Interviewer: The target is caffeic acid 3-O-methyltransferase from Sesamum: MENMHQSNSNDNYKHGEDDEAGVLALAACVSHVFPMAMDAAIQLDLFQIIAKAGSGAQLSPSDIVSQLPTSNEGAAAVLDSLLRLLATHSLLTCSVSRLESGGIERRYGLAPAGKFFVGDENGVSFVQLQGPVSLLAKSEYSMKDAILEGGNFTEKLYGKSTYELLISKPEN

The starting minibinder is: MEDLTEEEIEQLIQVREYLIRAMNIYVFLDVILGDEELAEKIFKKMLKIALRKYKDNPRARELIKEQFEMVFGDDDEEFEKLAQ

Predicted complex (target, then binder):
């Protein structure tokens, strides 16, 4: 189809409106990527790793990977994308410099909001609140099932003990 | 900051939310689909749309440029091409 007729048939009057609508539709499809990134950051203890480097520390993805139990040579690149997302959400700071090779190095520190995910002397932080919420998201029972089948959605999906944890210990 | 109109402040809120969406899309395309080239192409397109929409708000332009530099580094020539 792309080779049949490449004349500019209907691009002129729709490009701006279709572009914006397409972006909105794509954003709707992928809006859950941040919860996925937060879950990974919590499981990997990233906020604590950065905090332990000291006040004001700025760590590269390679600095952080060196503290993770992995030999994946691609880990730093994937982590860098996750860290940029956290920085865009104002949980981390990001500084950028250009390498002699022409590439880019990003370094990350804690932003004020990110400090809420670092454990205090008792290990208490927003990580404890986010953890139960992340477990709730992993259920096989879906919002579709709640609509079609009904019932006590929260208890059925997450079990009574998980539901009671979610509503009983908010550390805000 | 104190010299910003109510409209300009509202626009800054809108830009931040838009940039969050742009980075969500970037990370999905790059990490989940494994297509960094597409992620960069879509991201640049989204930044160009925002630069056009908020062309009269210098603070909004600063936010967009910061996000551009986070992804591509300090490259004023490339950024100005998007800002046209």

Designer: Every structure here, and every gain, loss or lack of change in binding, is a computational estimate rather than a measurement.

Interviewer: The first round mutates the binder with I20K, N24T and Q67L. Ile20 rests against the target's Thr88 and His89, Asn24 skims the patch around its Val30 and Val33, and Gln67 hydrogen-bonds to its Thr88. What happens?

Designer: Together they are predicted to boost binding, making this the template, the design that later mutations build on. On the target, Lys20 keeps only His89, Thr24 settles against Val30 and Val33, and Leu67 lies against Thr88. Threonine's methyl group plausibly suits the valines, though no single mutation can take the credit.

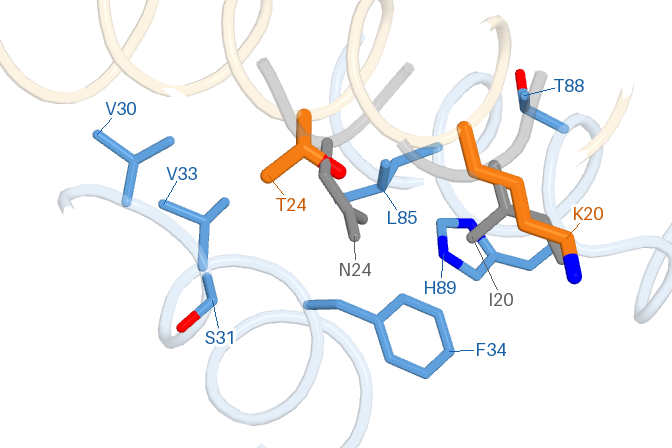
N24T and I20K near target Val30, Val33, Thr88 and His89, with old side chains gray, new ones orange and target residues blue. Each close-up shows one of several predicted models, with close polar atoms joined by dashes; the text goes by what most predictions agree on, which may be fewer bonds.

Interviewer: What about F28H with M70F? Phe28 covers the target's Val30 and Val33, while Met70 meets its Arg84, Ala87 and Cys94 and makes a backbone hydrogen bond to its Arg106.

Designer: The pair is predicted to diminish binding sharply. The binder cannot be placed reliably, so its new contacts are unknown. Histidine may be too polar for the valines, or phenylalanine too rigid for methionine's niche.

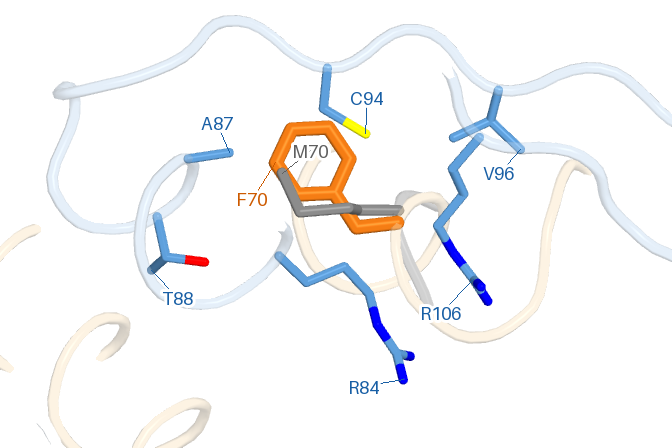
M70F among target Arg84, Ala87, Cys94 and Arg106.

Interviewer: Next come Y18F, M23E and F28Y. Tyr18 touches the target's Val23, Met23 spans its Arg84, Leu85 and Thr88, and Phe28 sits on its Val30 and Val33.

Designer: Predicted binding is about the same, so the template stays. Both new rings keep the old partners. Glu23 forms a salt bridge with target Arg84 but gives up Leu85, and binder Leu67 leaves target Thr88. The charge pairing may offset the lost packing.

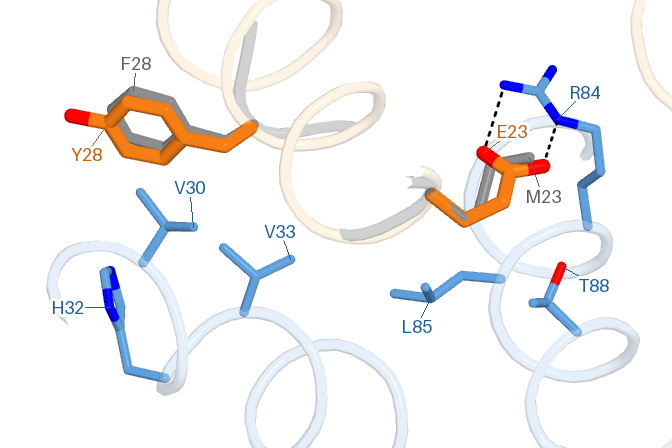
M23E and F28Y beside target Val30, Val33, Arg84, Leu85 and Thr88.

Interviewer: And T24N, K53R and D56H? Thr24 contacts the target's Val30 and Val33, Lys53 lies against its Glu20 in a salt bridge, and Asp56, in a binder loop, has no lasting partner.

Designer: These should leave modelled binding essentially unchanged, and they are not kept. Arg53 preserves the salt bridge, His56 stays free, and Asn24 again only grazes the target. Tolerating this reversal suggests that threonine alone does not explain the first gain.

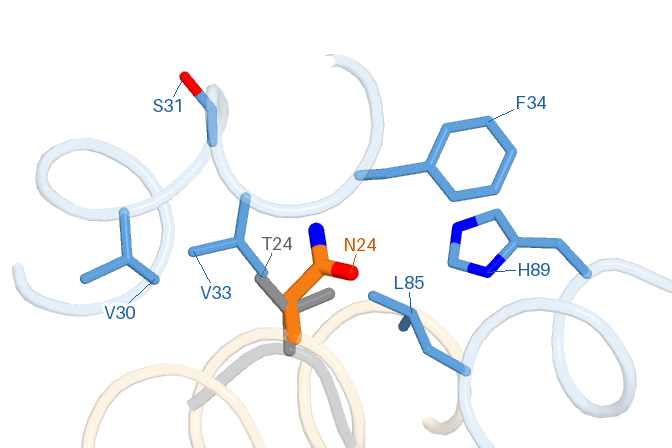
T24N near target Val30, Val33, Leu85 and His89.

Interviewer: I9K and Q11E alter the binder's first helix, at positions without steady target contact. How do they fare?

Designer: No appreciable change in binding is predicted. Neither new side chain engages the target, probably because both lie too far away, and the template stands.

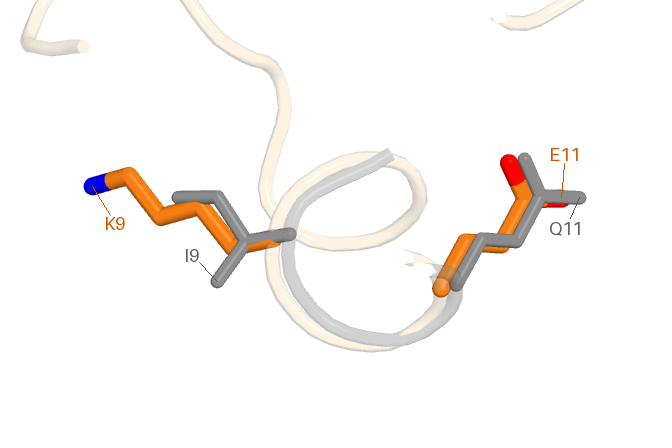
I9K and Q11E, with no target residue near enough to be drawn.

Interviewer: Suppose Q11E comes with M23E and F28Y. Gln11 is off the interface, Met23 touches the target's Arg84, Leu85 and Thr88, and Phe28 its Val30 and Val33.

Designer: Predicted binding again holds level, and nothing carries forward. Tyr28 keeps the valines, while Glu23 bridges to target Arg84 and loses Leu85. The binder's Leu67 and Met70 also slip off target Thr88 and Ala87, respectively. It looks like the same exchange of packing for charge.

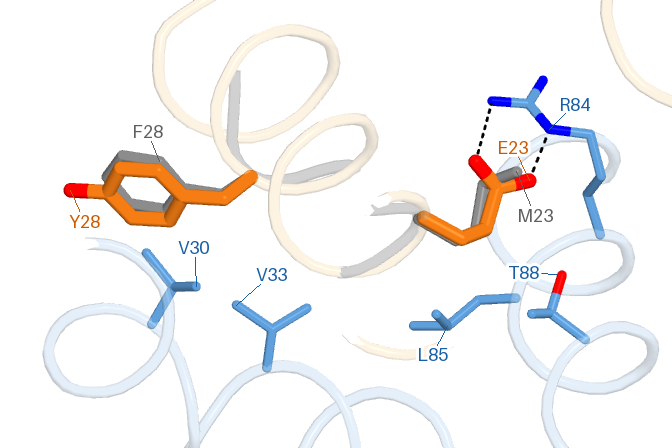
M23E and F28Y with target Val30, Val33, Arg84 and Thr88.

Interviewer: What of I32F and E69V? Ile32, on the binder's first helix, only brushes target Val33 and Met36, and Glu69, on its third, hardly reaches target Val96.

Designer: This round is predicted to boost binding, and both mutations join the template. Phe32 now rests on Met36 and Val69 on Val96. A longer-reaching ring and a nonpolar replacement for an acid probably firm up these loose hydrophobic contacts, though their shares cannot be separated.

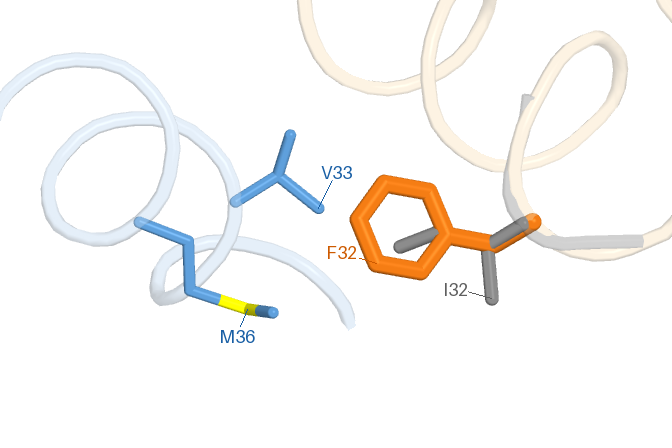
I32F beside target Val33 and Met36.

Interviewer: Now K20H, V27I and G73S. Lys20 touches the target's His89, Val27 nestles among its Val33, Ser81 and Leu85, and Gly73, in a binder loop, skirts target Val96, Arg98 and Ile104.

Designer: They are predicted to diminish binding greatly, leaving no trustworthy bound arrangement to inspect. Isoleucine might overfill a snug site, or the loop might need glycine's flexibility, but both are guesses.

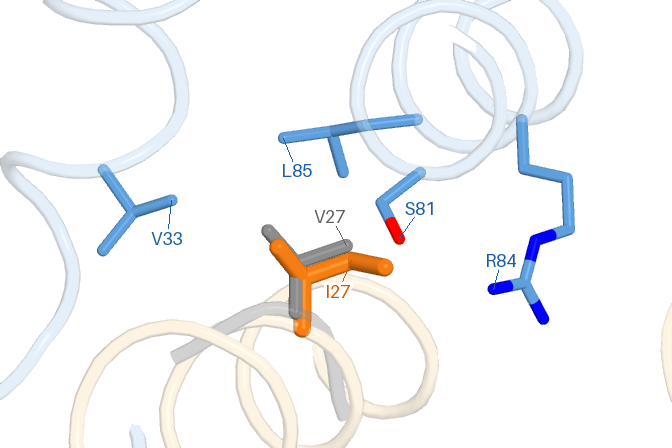
V27I among target Val33, Ser81, Arg84 and Leu85.

Interviewer: How about R21L and F72W? Arg21 lies along the target's Leu24 and Ala27, and Phe72 has only glancing contact with its Arg98 and Ile104.

Designer: Diminished binding is the prediction. Leu21 trades target Leu24 for Leu26 while keeping Ala27, and Trp72 remains marginal. The binder's Ile25, Val27 and Met46 lose target Ala27, Val33 and Val23, respectively, so the mutations may disturb how the helices sit.

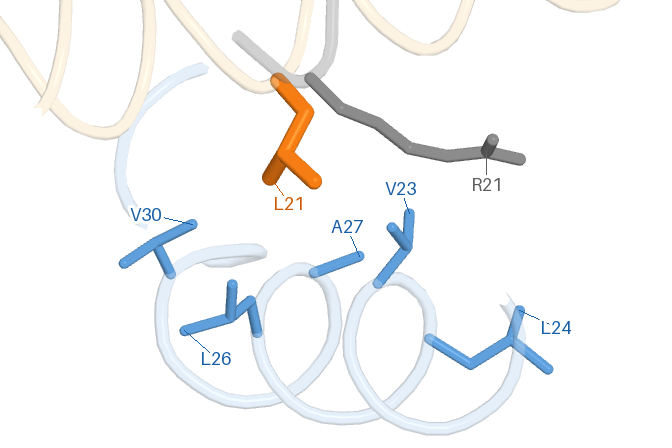
R21L near target Leu24, Leu26 and Ala27.

Interviewer: Then M23L is paired with F28Y. Met23 starts on the target's Arg84, Leu85 and Thr88, and Phe28 on its Val30 and Val33.

Designer: That is predicted to diminish binding. Both positions keep their partners, and binder Leu67 loses target Thr88, but it does so in neutral rounds too, so the contacts explain little. Since Tyr28 is tolerated alongside Glu23, suspicion falls on leucine, whose branched shape may fit less well than a slender, flexible chain.

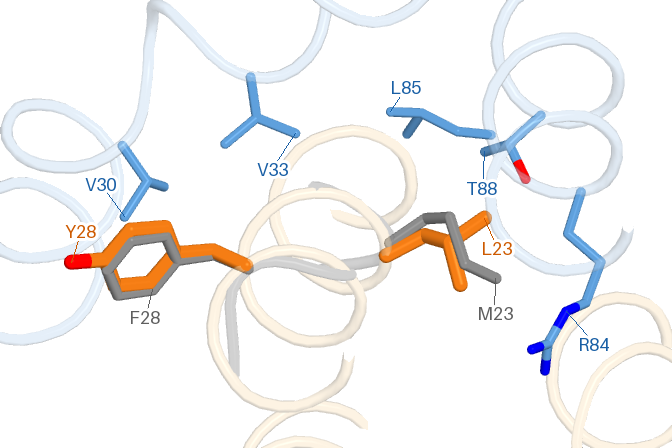
M23L and F28Y beside target Val30, Val33, Arg84, Leu85 and Thr88.

Interviewer: What follows from D30Y, K45N and F72E? Asp30 hydrogen-bonds to the target's Ser81, binder Lys45 has no steady partner in this template, and Phe72 grazes target Arg98 and Ile104.

Designer: The combination is expected to diminish binding. Tyr30 leans on Ser81 without the hydrogen bond, Asn45 and Glu72 gain nothing, and binder Leu67 leaves target Thr88. A short acid may suit the serine's hydroxyl better than a bulky ring does.

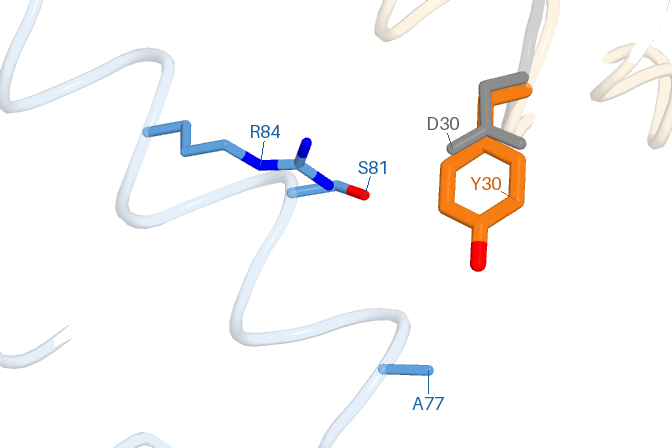
D30Y near target Ala77, Ser81 and Arg84.

Interviewer: Consider K20M, M23F and L67M. Lys20 meets the target's His89, Met23 its Arg84, Leu85 and Thr88, and Leu67 its Thr88.

Designer: These are predicted to diminish binding severely. All three keep their partners, and Met20 even adds Thr88, but binder Val27 loses target Ser81 and binder Met70 loses target Ala87. A rigid ring at position 23 may push its neighbors away, although the contacts hardly account for so large a drop.

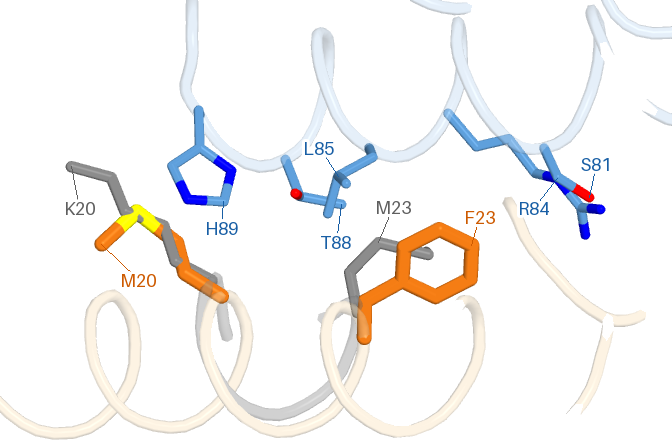
M23F and K20M with target Arg84, Leu85, Thr88 and His89.

Interviewer: And F28L with F32L? Phe28 covers the target's Val30 and Val33, and Phe32 its Met36.

Designer: Binding is predicted to diminish steeply. The leucines reach the same residues, but the binder's Ile25 and Val27 lose target Ala27 and Ser81, respectively. Being hydrophobic seems insufficient, and at least one of these positions probably needs a larger side chain.

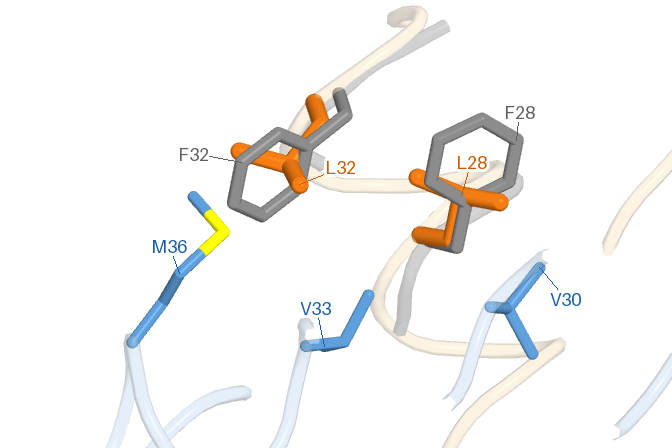
F28L and F32L against target Val30, Val33 and Met36.

Interviewer: Next are I25V and K41E. Ile25 contacts the target's Leu26 and Ala27, while Lys41, on the binder's second helix, has no stable target contact.

Designer: A boost in binding is predicted, and this becomes the template. Val25 keeps both partners and Glu41 stays free. Binder Tyr18 gains target Leu24, and binder Lys45 forms a salt bridge with target Asp19. The smaller valine may let the helices settle, or the charge reversal may act indirectly.

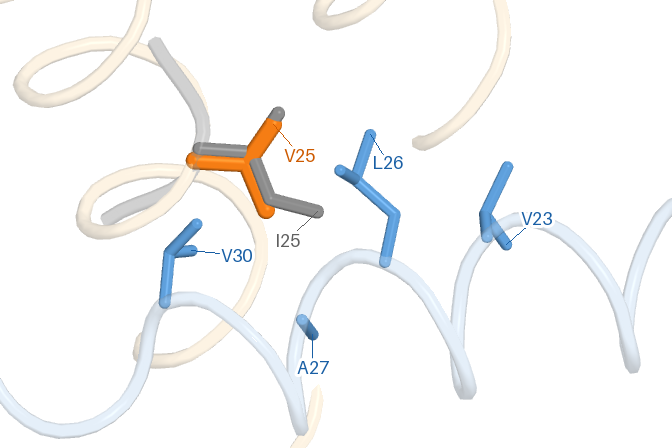
I25V beside target Leu26 and Ala27.

Interviewer: What about R21K, L29F and D76P? Arg21 now touches only the target's Ala27, and neither Leu29 in the binder's first helix nor Asp76 in its fourth holds a target contact.

Designer: They are predicted to boost binding, so all three enter the template. Lys21 lies across target Leu24 and Ala27, Phe29 reaches target Leu26, and Pro76 stays off the interface. Wider coverage of this nonpolar target helix is a likely reason, though no mutation is isolated.

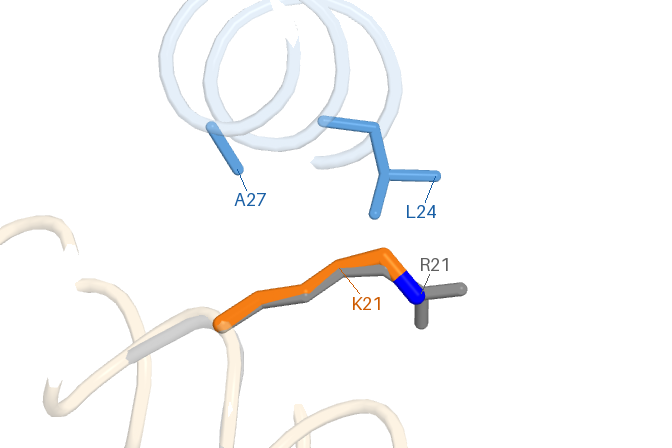
R21K next to target Leu24 and Ala27.

Interviewer: How do F32R and K45A fare? Phe32 sits against the target's Val33 and Met36, and Lys45 has its salt bridge to target Asp19.

Designer: Predicted binding stays much the same, and the template is retained. Arg32 swaps the packing for a hydrogen bond to target His32, while Ala45 loses the bridge. The new bond may compensate, or the bridge may contribute little.

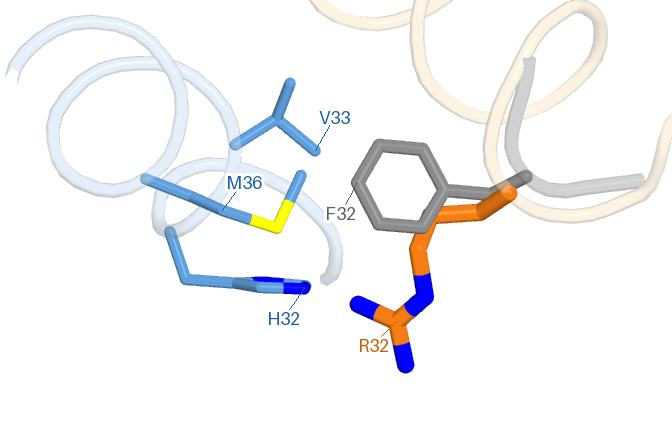
F32R near target His32, Val33 and Met36.

Interviewer: Which design is best overall?

Designer: The template carrying I20K, R21K, N24T, I25V, L29F, I32F, K41E, Q67L, E69V and D76P. It is predicted to bind far better than the start, with a confidently modelled interface. Its sequence is: MEDLTEEEIEQLIQVREYLKKAMTVYVFFDVFLGDEELAEEIFKKMLKIALRKYKDNPRARELIKELFVMVFGDDPEEFEKLAQ

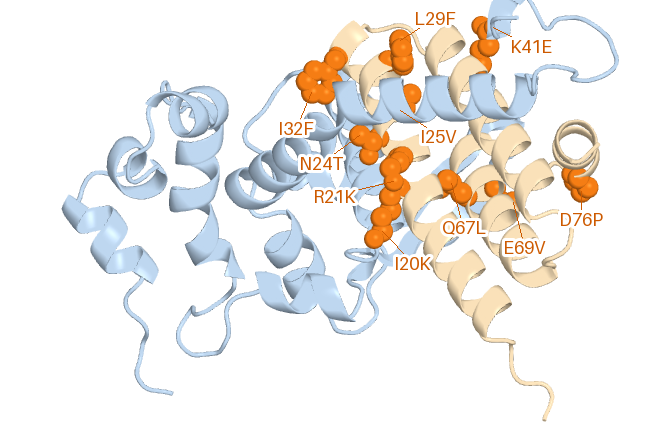
The whole final complex, with the target pale blue, the binder pale orange and side chains that differ from the start as orange spheres.

Interviewer: So what does this target want from a binder?

Designer: The predictions favor a largely nonpolar first helix lying across two helical stretches of the target. Against the target's Leu24 to Met36, they favor compact Thr24 and Val25, the long chain of Lys21, and rings at binder positions 18, 28, 29 and 32, although asparagine at 24 and arginine at 32 appear tolerable. Against the target's Ser81 to His89, they favor Lys20, a flexible Met23, a small Val27 and a hydrogen-bonding Asp30.

Around that core, binder Leu67 and Met70 add packing near target Thr88 and Ala87, and binder Met70 and Val71 make backbone hydrogen bonds to target Arg106. On the binder's second helix, Met46 and Ile49 cover target Val23, while lysines pair with target Asp19 and Glu20.

As for what to avoid, the predictions disfavor combinations that put leucine or phenylalanine at binder position 23, histidine or leucine at 28, leucine at 21, isoleucine at 27 or tyrosine at 30. Each comes with other mutations, so individual blame is uncertain, but shape seems to matter here as much as hydrophobicity.